Changing a small binder for the arsenic resistance enzyme ArsN2, one variant at a time

The target is ArsN2, an arsenic resistance N-acetyltransferase from Niveibacterium; the sequence shown may be one domain of it. Enzymes of this kind move an acetyl group onto another molecule.

Target sequence: MNTLSIRRANAQDWPAVAALLARNKLPRDGAEAHIDDFFVATLDGGIIGIAGTEMRGSVALLRSVSIDAAHQNGGLGSRLVRHVLADAAARGVQDIYLLTTGAADYFPRLGFAVARREDVPTALLASAEFQGACPCSAKLMHRRLGNAQAKPRIADAVNT

The binder is a minibinder of 63 residues, small enough that one strand and one helix can supply most of its contact surface.

Starting binder sequence: VEESVRELIEEYEVSVEREGPYLWLVGFRIDGDPFELELPAENEEEMFRVFRRELERILEERR

In silico complex, binder last:
Amino acid sequence: MNTLSIRRANAQDWPAVAALLARNKLPRDGAEAHIDDFFVATLDGGIIGIAGTEMRGSVALLRSVSIDAAHQNGGLGSRLVRHVLADAAARGVQDIYLLTTGAADYFPRLGFAVARREDVPTALLASAEFQGACPCSAKLMHRRLGNAQAKPRIADAVNT
Amino acid sequence: VEESVRELIEEYEVSVEREGPYLWLVGFRIDGDPFELELPAENEEEMFRVFRRELERILEERR
Repeated sequence: MNTLSIRRANAQDWPAVAALLARNKLPRDGAEAHIDDFFVATLDGGIIGIAGTEMRGSVALLRSVSIDAAHQNGGLGSRLVRHVLADAAARGVQDIYLLTTGAADYFPRLGFAVARREDVPTALLASAEFQGACPCSAKLMHRRLGNAQAKPRIADAVNT
Repeated sequence: VEESVRELIEEYEVSVEREGPYLWLVGFRIDGDPFELELPAENEEEMFRVFRRELERILEERR
């Protein structure tokens, strides 16, 4: 039985996370310092997906959304990102941003819209992604998270 | 409603969504940390039996 799970990442996950990012040609710069704000998808204990944030007060940068090539069907990336967004909202993040070079059709399904690069919050400029890890041609996208009330995924659906 | 299932849901803040005919997404929390499992099951009763088994394994690993 192959059990897929999603959980918060920890420092022990970093070697596997770094390898996944490298295989998918994504920047690792600055990500390790924020590993506790990342989530991993595992299959039989092996890490097959990652997504996380750099939280900077009420704003955050979504980064490192990556799924192992063999598992890139079926919405796993969206599930990881939804976990990340829910966690960020619960911790007081109101606005979340990302940089992307080729996923402009993907992130709108998750509520993101293109934003002008000049509108990036100053707090995010400290991120390695803005200091050279991502190309200057990457598009800035933004989503407002609105409130800190994450909808509980409790048994209301089970009891109906 | 089974009492042991209700207690499980409350203790671990369990949420359940059906993703396909035999595929369930089960979200829960341990000490505030969120988790999600993708579980194969034919029905809700089986899903909770599988969930209990997997939760026990996770709890053992964290001890």

The site on the target is built around its first strand, L4 to R8, with the loop M1 to T3 leading into it. Beside these lie F39 on another strand and the helix residues R79, H83, D87 and A90. It is a mixed surface: L4, I6 and F39 are greasy, while R7, R8 and R79 carry positive charge. A good partner has to satisfy both characters. The structures and the outcomes described here are all computed, with each predicted complex judged at its interface, and nothing has been measured. The starting binder has no reliably predicted placement on the target, so its contacts cannot be read. Each variant is built on the running best, meaning the best design so far, and is compared with it.

The first variant carries L25V, on the binder's second strand. As a result of L25V, affinity toward the target is predicted to be gained, by a plain margin, and V25 is carried forward. With no dependable placement for the starting binder, there is no earlier contact to compare. In the new model V25 makes only a light contact with the target's R79. Valine is a little smaller than leucine and just as greasy, but the contacts are too slim to explain the gain.

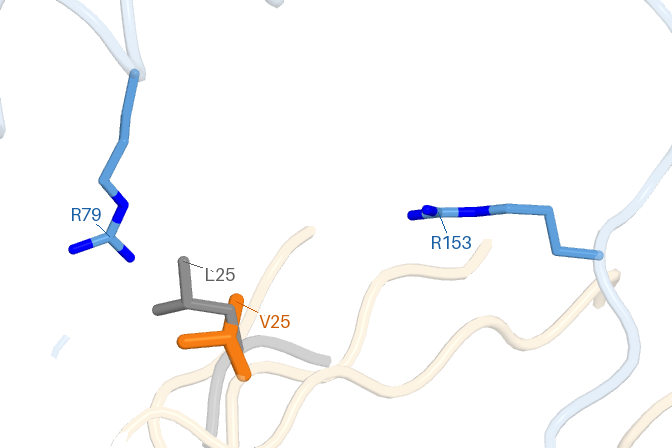
Close-up of L25V, with the old side chain in gray, the new one in orange and the target's R79 and R153 in blue. In every panel, a dashed line is a polar contact in that particular model; the text follows the consensus of the predictions, so the two can differ.

The next variant combines S15A and E17D on the first strand with L37M on the third. S15A, E17D and L37M on the binder: predicted binding flat vs. the running best, which stays as it was. Before the change, S15 and E17 have no lasting contact with the target, while L37 rests against the target's S5. Afterwards A15 sits against P152, D17 lightly meets R153, and M37 keeps its place on S5. The binder also shifts in its placement. Methionine is greasy like leucine, which may be why the S5 contact survives.

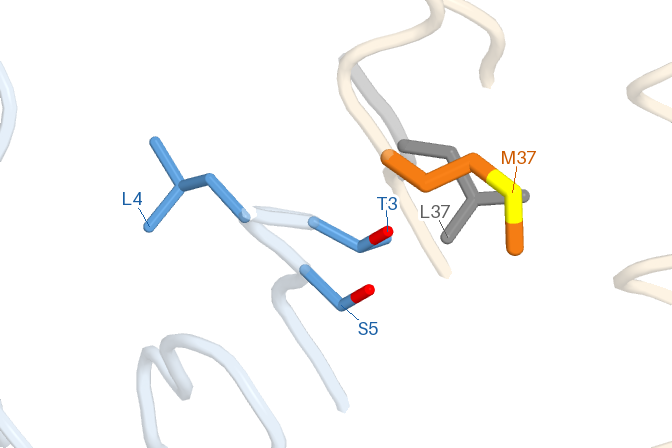
Close-up of L37M beside the target's T3, L4 and S5.

Now come S15Y, E38Y and E44F together. Binding strength for the S15Y, E38Y, E44F variant seems, by prediction, level with the running best, so none of the three is kept. E38, on the third strand, pairs backbone to backbone with the target's L4 and forms a salt bridge with R79. Y38 keeps the backbone pairing and lies against L4, I6 and R79, but it has no charge to offer the arginine. The binder's E19 picks up a salt bridge with R79 instead, while E36 loses its contact with I6. Y15 touches nothing, and F44 gives up a faint contact with A155. The placement shifts too, so the gains and losses may simply offset each other.

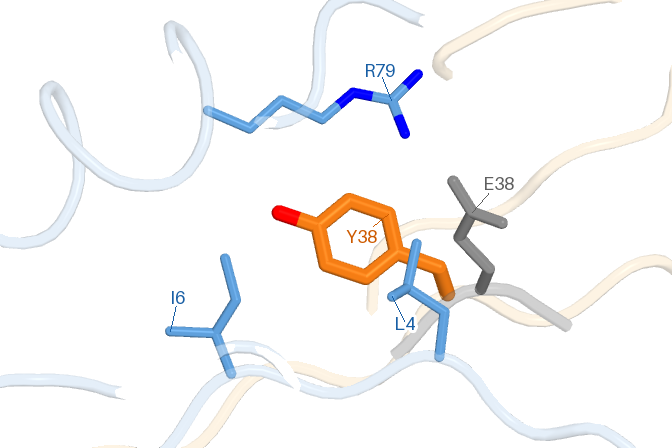
Close-up of E38Y near the target's L4, I6 and R79.

V1M changes only the binder's first residue, in a loop. Bearing the V1M substitution, the binder is predicted to bind the target less strongly, a plain loss, and V1 stays. V1 has no lasting contact with the target in the running best. With M1 the predicted placement is no longer dependable, so there is no new contact to read. Methionine is greasy, as valine is, and the contacts do not explain the drop.

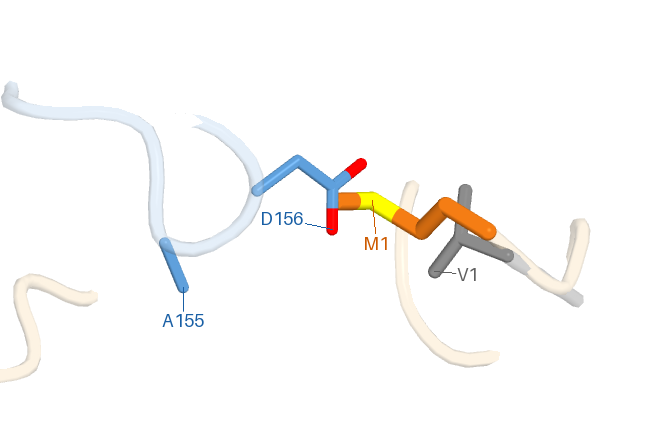
Close-up of V1M, with the variant laid onto the earlier design's pose near the target's A155 and D156.

V1I tries another greasy side chain at the same spot. As a result of V1I, affinity toward the target is predicted to be lost, again plainly, and the running best is unchanged. Isoleucine is valine with one more carbon, so this is about as mild as a mutation gets. Still, the model no longer settles on a trustworthy placement. V1 was not holding on to the target beforehand, so the reason stays open.

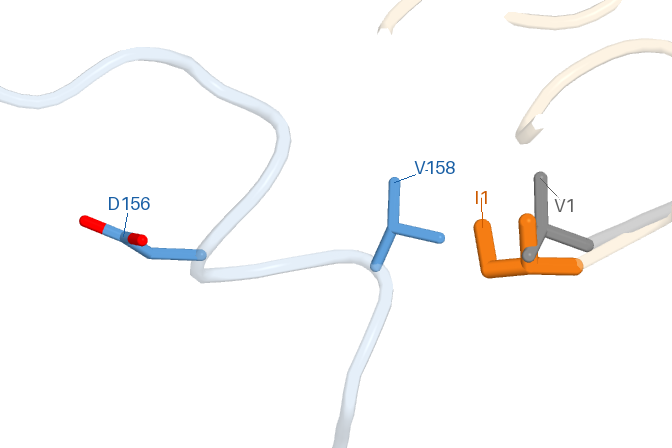
Close-up of V1I near the target's D156 and V158.

E36L and E38L replace two acids on the third strand, both facing the target. E36L and E38L on the binder: predicted binding up vs. the running best, and by a large margin, so both leucines are carried forward. Before, E36 pairs by backbone with the target's I6, lies against I6 and H83, hydrogen bonds to H83 and forms a salt bridge with R79. E38 pairs by backbone with L4 and also forms a salt bridge with R79. Afterwards both backbone pairings remain, L36 rests on I6 and R79, and L38 rests on L4 and R79. The two salt bridges are gone, but E19 now makes one with R79. The likely reason is that greasy leucines suit L4 and I6 better than charged acids do. The two mutations came together and the placement shifted, so neither can be given the credit alone.

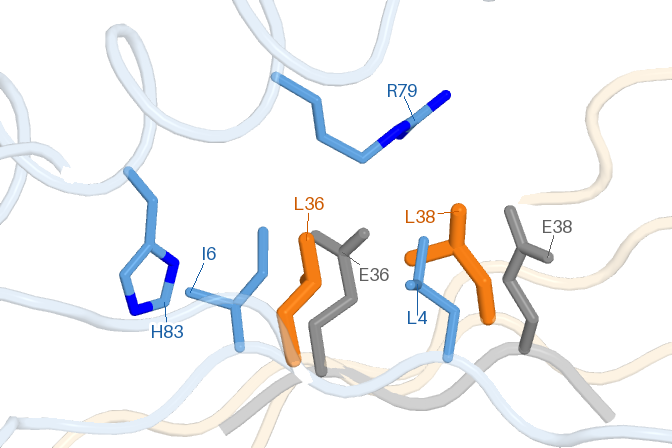
Close-up of E36L and E38L among the target's L4, I6, R79 and H83.

S15A returns, this time alone. Binding strength for the S15A variant seems, by prediction, level with the running best, and S15 is retained. The serine has no lasting contact with the target. The alanine comes just close enough for a slight contact with P152 and I154. Alanine has a very small side chain, so it probably has little to add at the edge of the interface.

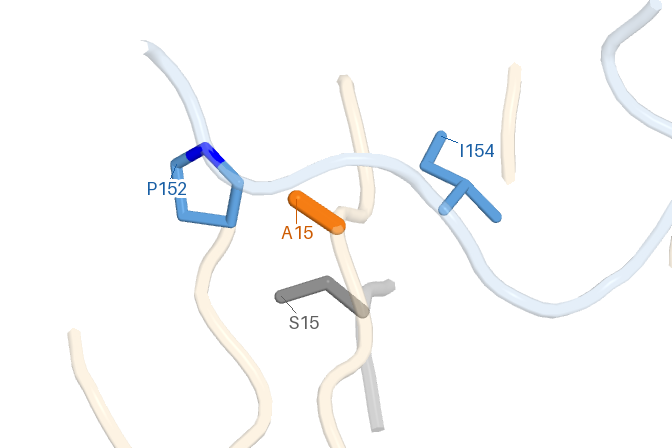
Close-up of S15A near the target's P152 and I154.

R57K sits on the binder's second helix. Bearing the R57K substitution, the binder is predicted to bind the target with unchanged strength, and R57 stays in place. Neither the arginine nor the lysine reaches the target. The swap also keeps the positive charge, so a level result is what one would expect.

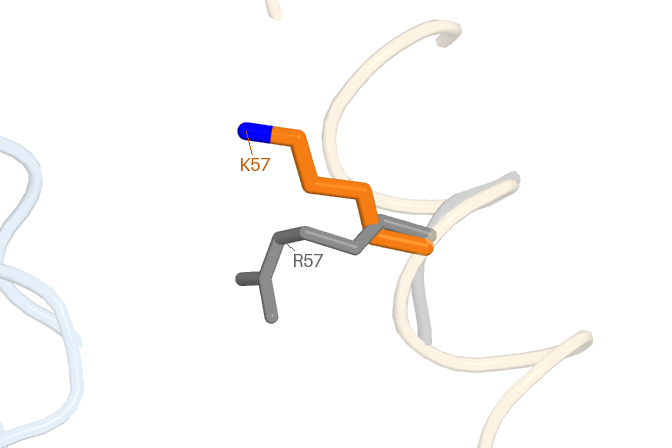
Close-up of R57K, where no target residue lies close enough to be drawn.

P34Y and L36M fall on the third strand, two positions apart. As a result of P34Y and L36M, affinity toward the target is predicted to be lost, by a large margin, and the running best stays. P34 lies against the target's F39, H83 and D87, and L36 covers I6 and R79. In the variant no placement can be trusted, so the new contacts are unknown. Tyrosine is far bulkier than proline and may not fit in that spot. Methionine is greasy like leucine, yet without a variant that separates them, either mutation could be to blame.

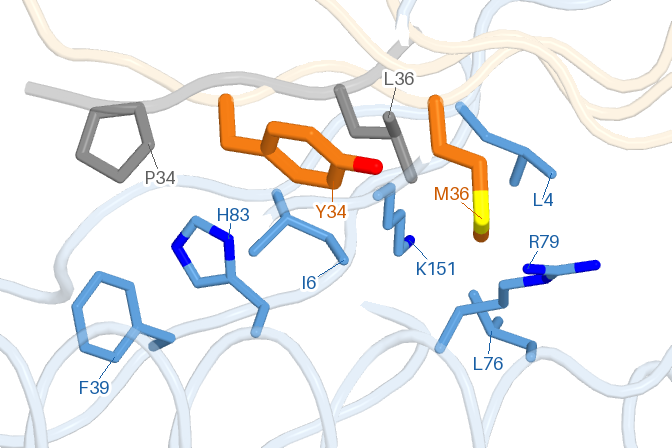
Close-up of P34Y and L36M, with the target's I6, F39, R79 and H83 among the residues drawn.

G27R, F35Y and R57K are made together. G27R, F35Y and R57K on the binder: predicted binding up vs. the running best, a plain gain, and all three are carried forward. F35 lies against the target's R7, and Y35 does the same. R27 and K57 have no lasting contact with the target. R57K was level when made alone, so it is an unlikely source of the gain, but G27R and F35Y cannot be told apart. Both phenylalanine and tyrosine offer R7 an aromatic ring, and the placement shifts, so the contacts leave the improvement largely unexplained.

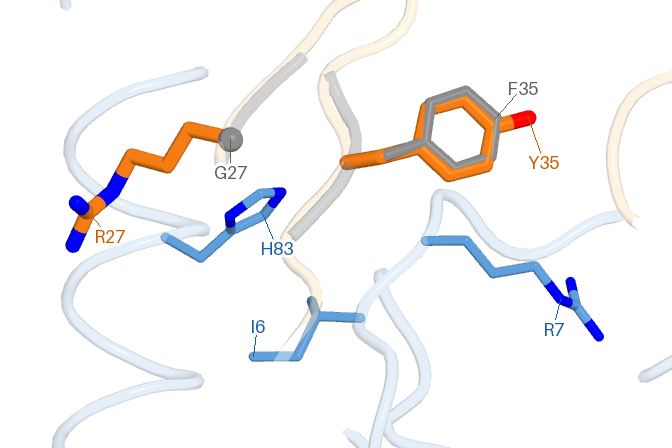
Close-up of F35Y and G27R near the target's I6, R7 and H83.

E10R, F48W and E60R all lie on the binder's helices. Binding strength for the E10R, F48W, E60R variant seems, by prediction, level with the running best, which does not change. None of the three positions touches the target before or after. Two of the mutations reverse a charge and the third enlarges an aromatic ring, yet the outcome holds. These sites are probably too far from the target for such changes to matter much.

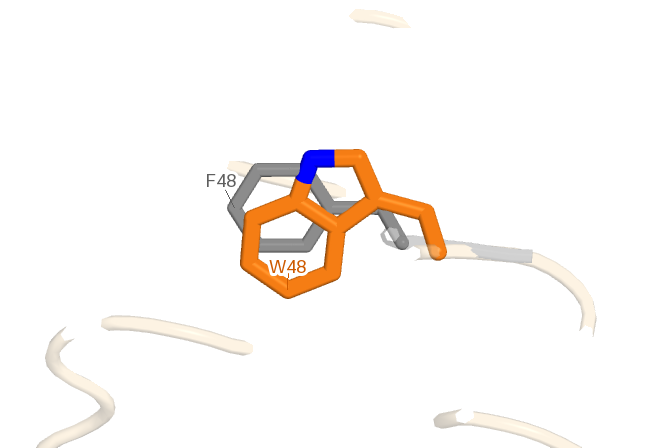
Close-up of F48W, where no target residue lies close enough to be drawn.

Y35H, L39K and E54A all fall at positions that meet the target. Bearing the Y35H, L39K and E54A substitutions, the binder is predicted to bind the target far less strongly, and none is kept. H35 still lies against R7, as Y35 did. L39 rests on the target's T3; K39 keeps that contact and adds hydrogen bonds to T3 and to the backbone of M1. E54, on the second helix, also touches T3, and A54 loses that contact. So the variant gains hydrogen bonds and still falls well behind. One possible reason is that a charged lysine serves worse than a greasy leucine here, but the three effects cannot be separated.

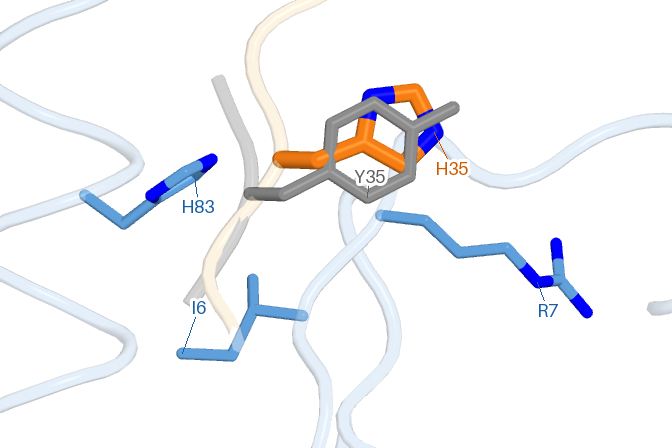
Close-up of Y35H near the target's I6, R7 and H83.

D33W, Y35H and L39H work on the same strand. As a result of D33W, Y35H and L39H, affinity toward the target is predicted to be lost, by a large margin, and the running best stands. D33 forms a salt bridge with the target's R8. W33 lies against R8 and F39 but has no charge to pair with the arginine. H35 keeps its contact with R7. H39 touches M1, N2 and T3 and hydrogen bonds to T3 and to the backbone of N2, more contact than L39 made. The binder's R27 also comes near R79, like charge facing like charge. Losing the D33 salt bridge may be part of the cost, though the set cannot be untangled.

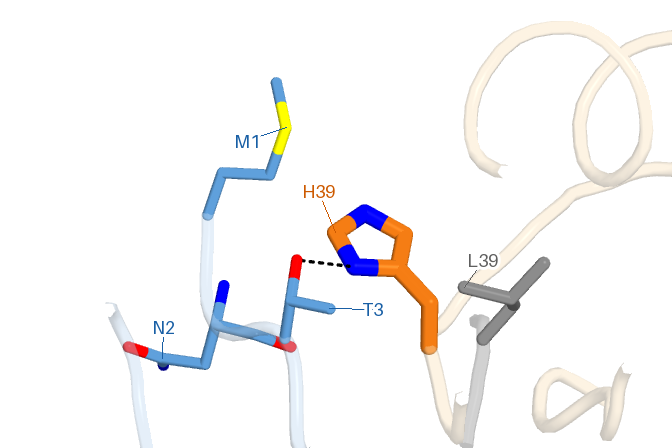
Close-up of L39H near the target's M1, N2 and T3.

V1P, E2S, S15A and Y22N are spread over loops and the first strand. V1P, E2S, S15A and Y22N on the binder: predicted binding up vs. the running best, a plain gain, and all four are carried forward. None of these positions has a lasting contact with the target, before or after, so the contacts do not explain the result. S15A was level when made alone on an earlier running best, which makes it a weak candidate for the credit. The other three remain entangled.

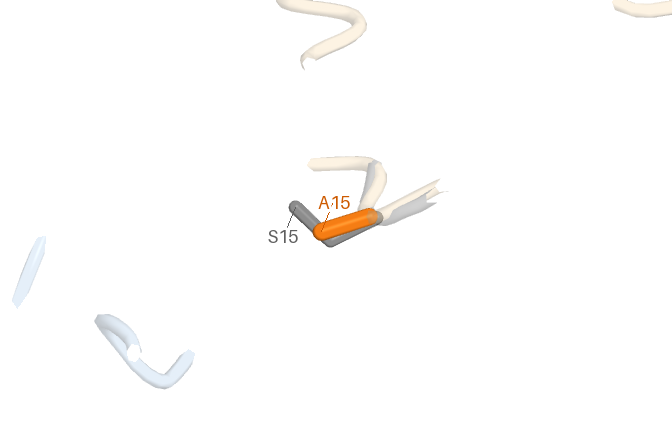
Close-up of S15A, with the old binder laid onto the new pose and no target residue close enough to be drawn.

L36F, L37R and L39A replace three leucines on the third strand. Binding strength for the L36F, L37R, L39A variant seems, by prediction, far lower than for the running best, and the leucines stay. L36 pairs by backbone with the target's I6 and covers I6 and R79, L37 rests on T3 and S5, and L39 rests on T3. With all three replaced, the model gives no dependable placement. F36 is still greasy, but R37 brings a charge and A39 is much smaller than leucine. The loss of greasy surface is a likely cause, shared in unknown parts.

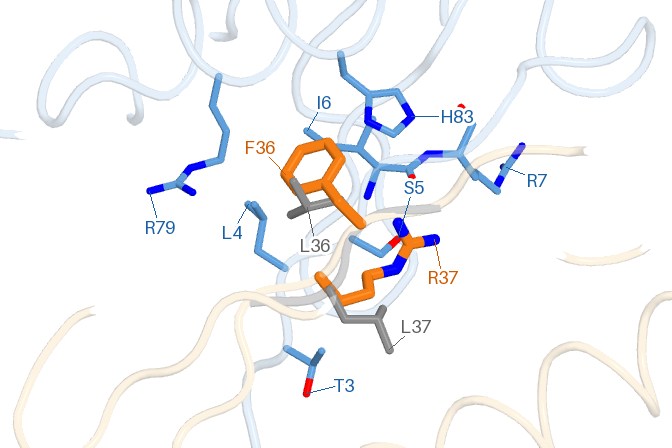
Close-up of L37R and L36F, with the variant laid onto the earlier design's pose and the target's T3, S5, I6 and R79 among the residues drawn.

E17I, V25Y, L36N and R53L reach across two strands and a helix. Bearing the E17I, V25Y, L36N and R53L substitutions, the binder is predicted to bind the target far less strongly, and none is adopted. E17 has no lasting contact, V25 grazes R79, R53 grazes M1, and L36 is the one firmly engaged, on I6 and R79. The variant's placement is too uncertain to read. Asparagine is polar where leucine met the greasy I6, which may weigh most, though no variant isolates it.

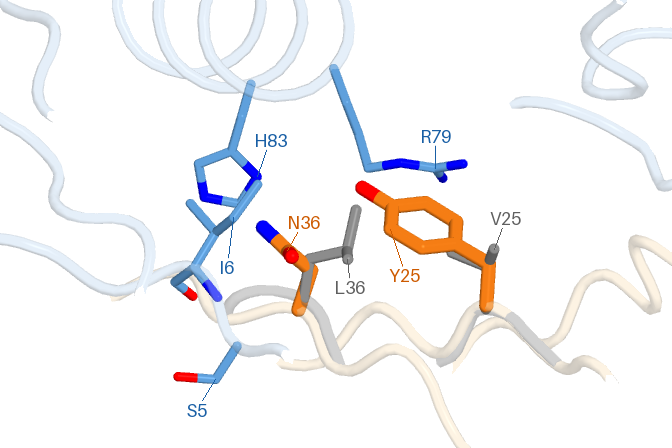
Close-up of L36N and V25Y, with the variant laid onto the earlier design's pose near the target's S5, I6, R79 and H83.

E10R, N43T and L59R are next. As a result of E10R, N43T and L59R, affinity toward the target is predicted to be neither gained nor lost, and the running best is kept. None of the three positions meets the target in either version. E10R was also part of an earlier level set. Distance from the target is the simplest explanation.

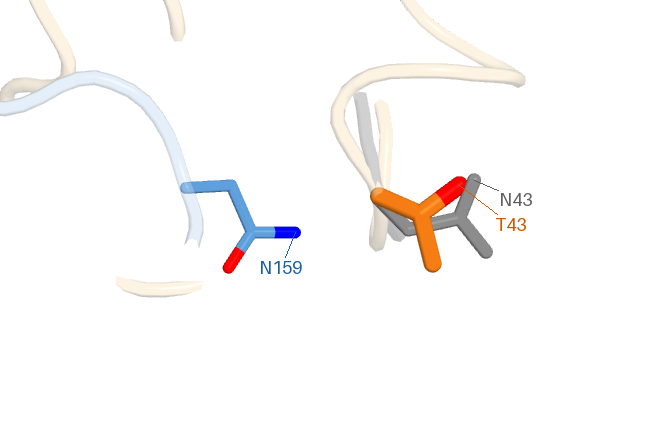
Close-up of N43T, with the target's N159 drawn.

L38K is a single mutation in the middle of the third strand. L38K on the binder: predicted binding down vs. the running best, by a large margin, so L38 stays. L38 pairs by backbone with the target's L4 and lies against L4 and R79. With K38 the placement is no longer dependable. Lysine puts a positive charge where the neighbors are a greasy leucine and a positive arginine, so repulsion from R79 is a probable cause. As the only change made, it carries the whole loss.

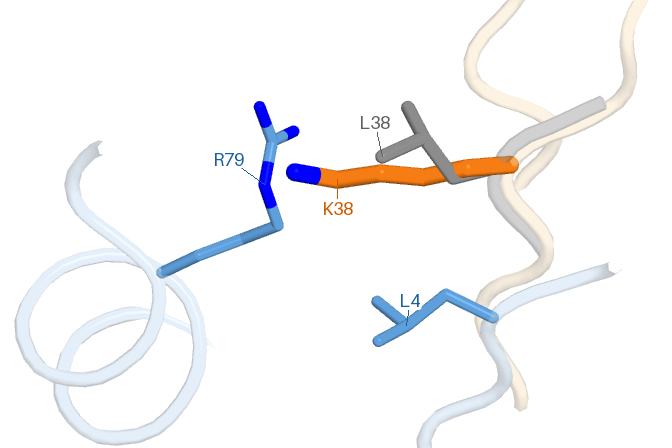
Close-up of L38K, with the variant laid onto the earlier design's pose near the target's L4 and R79.

V50A, L59R and E60R all sit on the second helix. Binding strength for the V50A, L59R, E60R variant seems, by prediction, level with the running best, which is unchanged. V50 rests on the target's M1, and the smaller A50 no longer reaches it. R59 and R60 touch nothing, as before. The placement shifts slightly or more, so the lost M1 contact may matter little, or something else may make up for it.

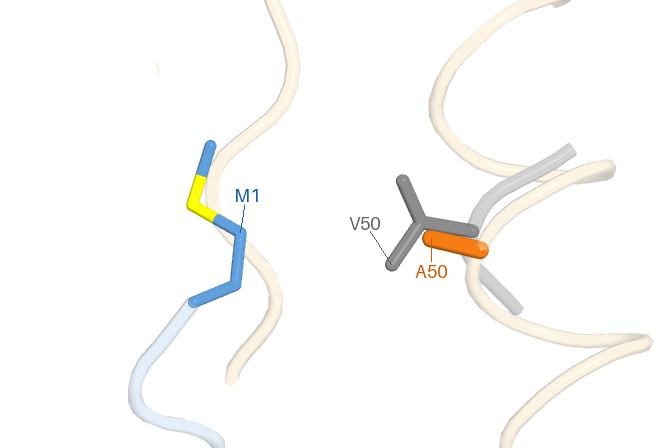
Close-up of V50A near the target's M1.

The overall best is therefore the design that gained V1P, E2S, S15A and Y22N, on top of L25V, E36L, E38L, G27R, F35Y and R57K. It is predicted to bind far more strongly than the starting binder, and its placement on the target is now confidently modeled.

Final binder sequence: PSESVRELIEEYEVAVEREGPNLWVVRFRIDGDPYLLLLPAENEEEMFRVFRRELEKILEERR

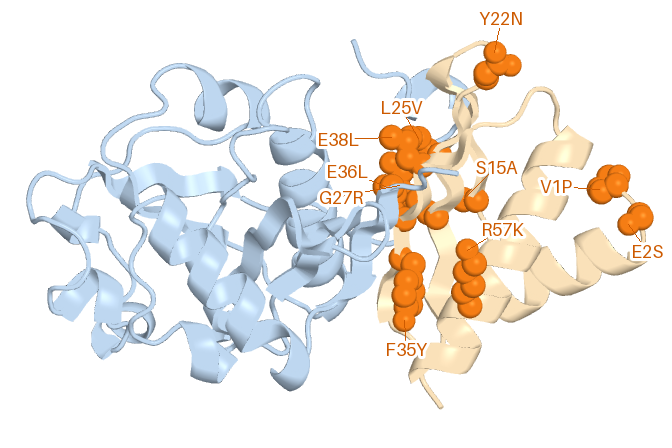
The whole final complex, with the target in pale blue, the binder in pale orange and the side chains that differ from the start as orange spheres.

What does this target want from a binder? The predictions favor a third strand laid along the target's first strand, with positions 33 to 40 carrying most of the interface. Positions 36 and 38 pair by backbone with I6 and L4, and leucine is favored at both. Glutamate at the two positions together did far worse. Lysine at 38 is the clearest thing to avoid, since it was tested alone. At 36, methionine, phenylalanine and asparagine all appeared in sets that lost heavily, so leucine is the safe choice, though none of them was tested by itself.

Around that core, position 35 favors an aromatic ring against R7; tyrosine is in the best design, and histidine appeared only in losing sets. Position 37 seems to accept leucine or methionine, while arginine came in a losing set. Position 39 favors leucine on T3, as lysine, histidine and alanine all came in sets that failed, even when hydrogen bonds were gained. P34 against F39 and D87 is best left alone, with the same doubt about tyrosine there.

The target's arginines favor acids in the right places: D33 pairs with R8, and E19 with R79. On the second helix, V50 meets M1 and E54 meets T3, but losing the V50 contact cost nothing visible. Positions 10, 43, 57, 59 and 60 appear tolerant, and so are poor places to look for large gains. Position 1 is a caution: methionine and isoleucine each did worse there alone, with no contact to explain it. A residue that never touches the target can still matter to the prediction.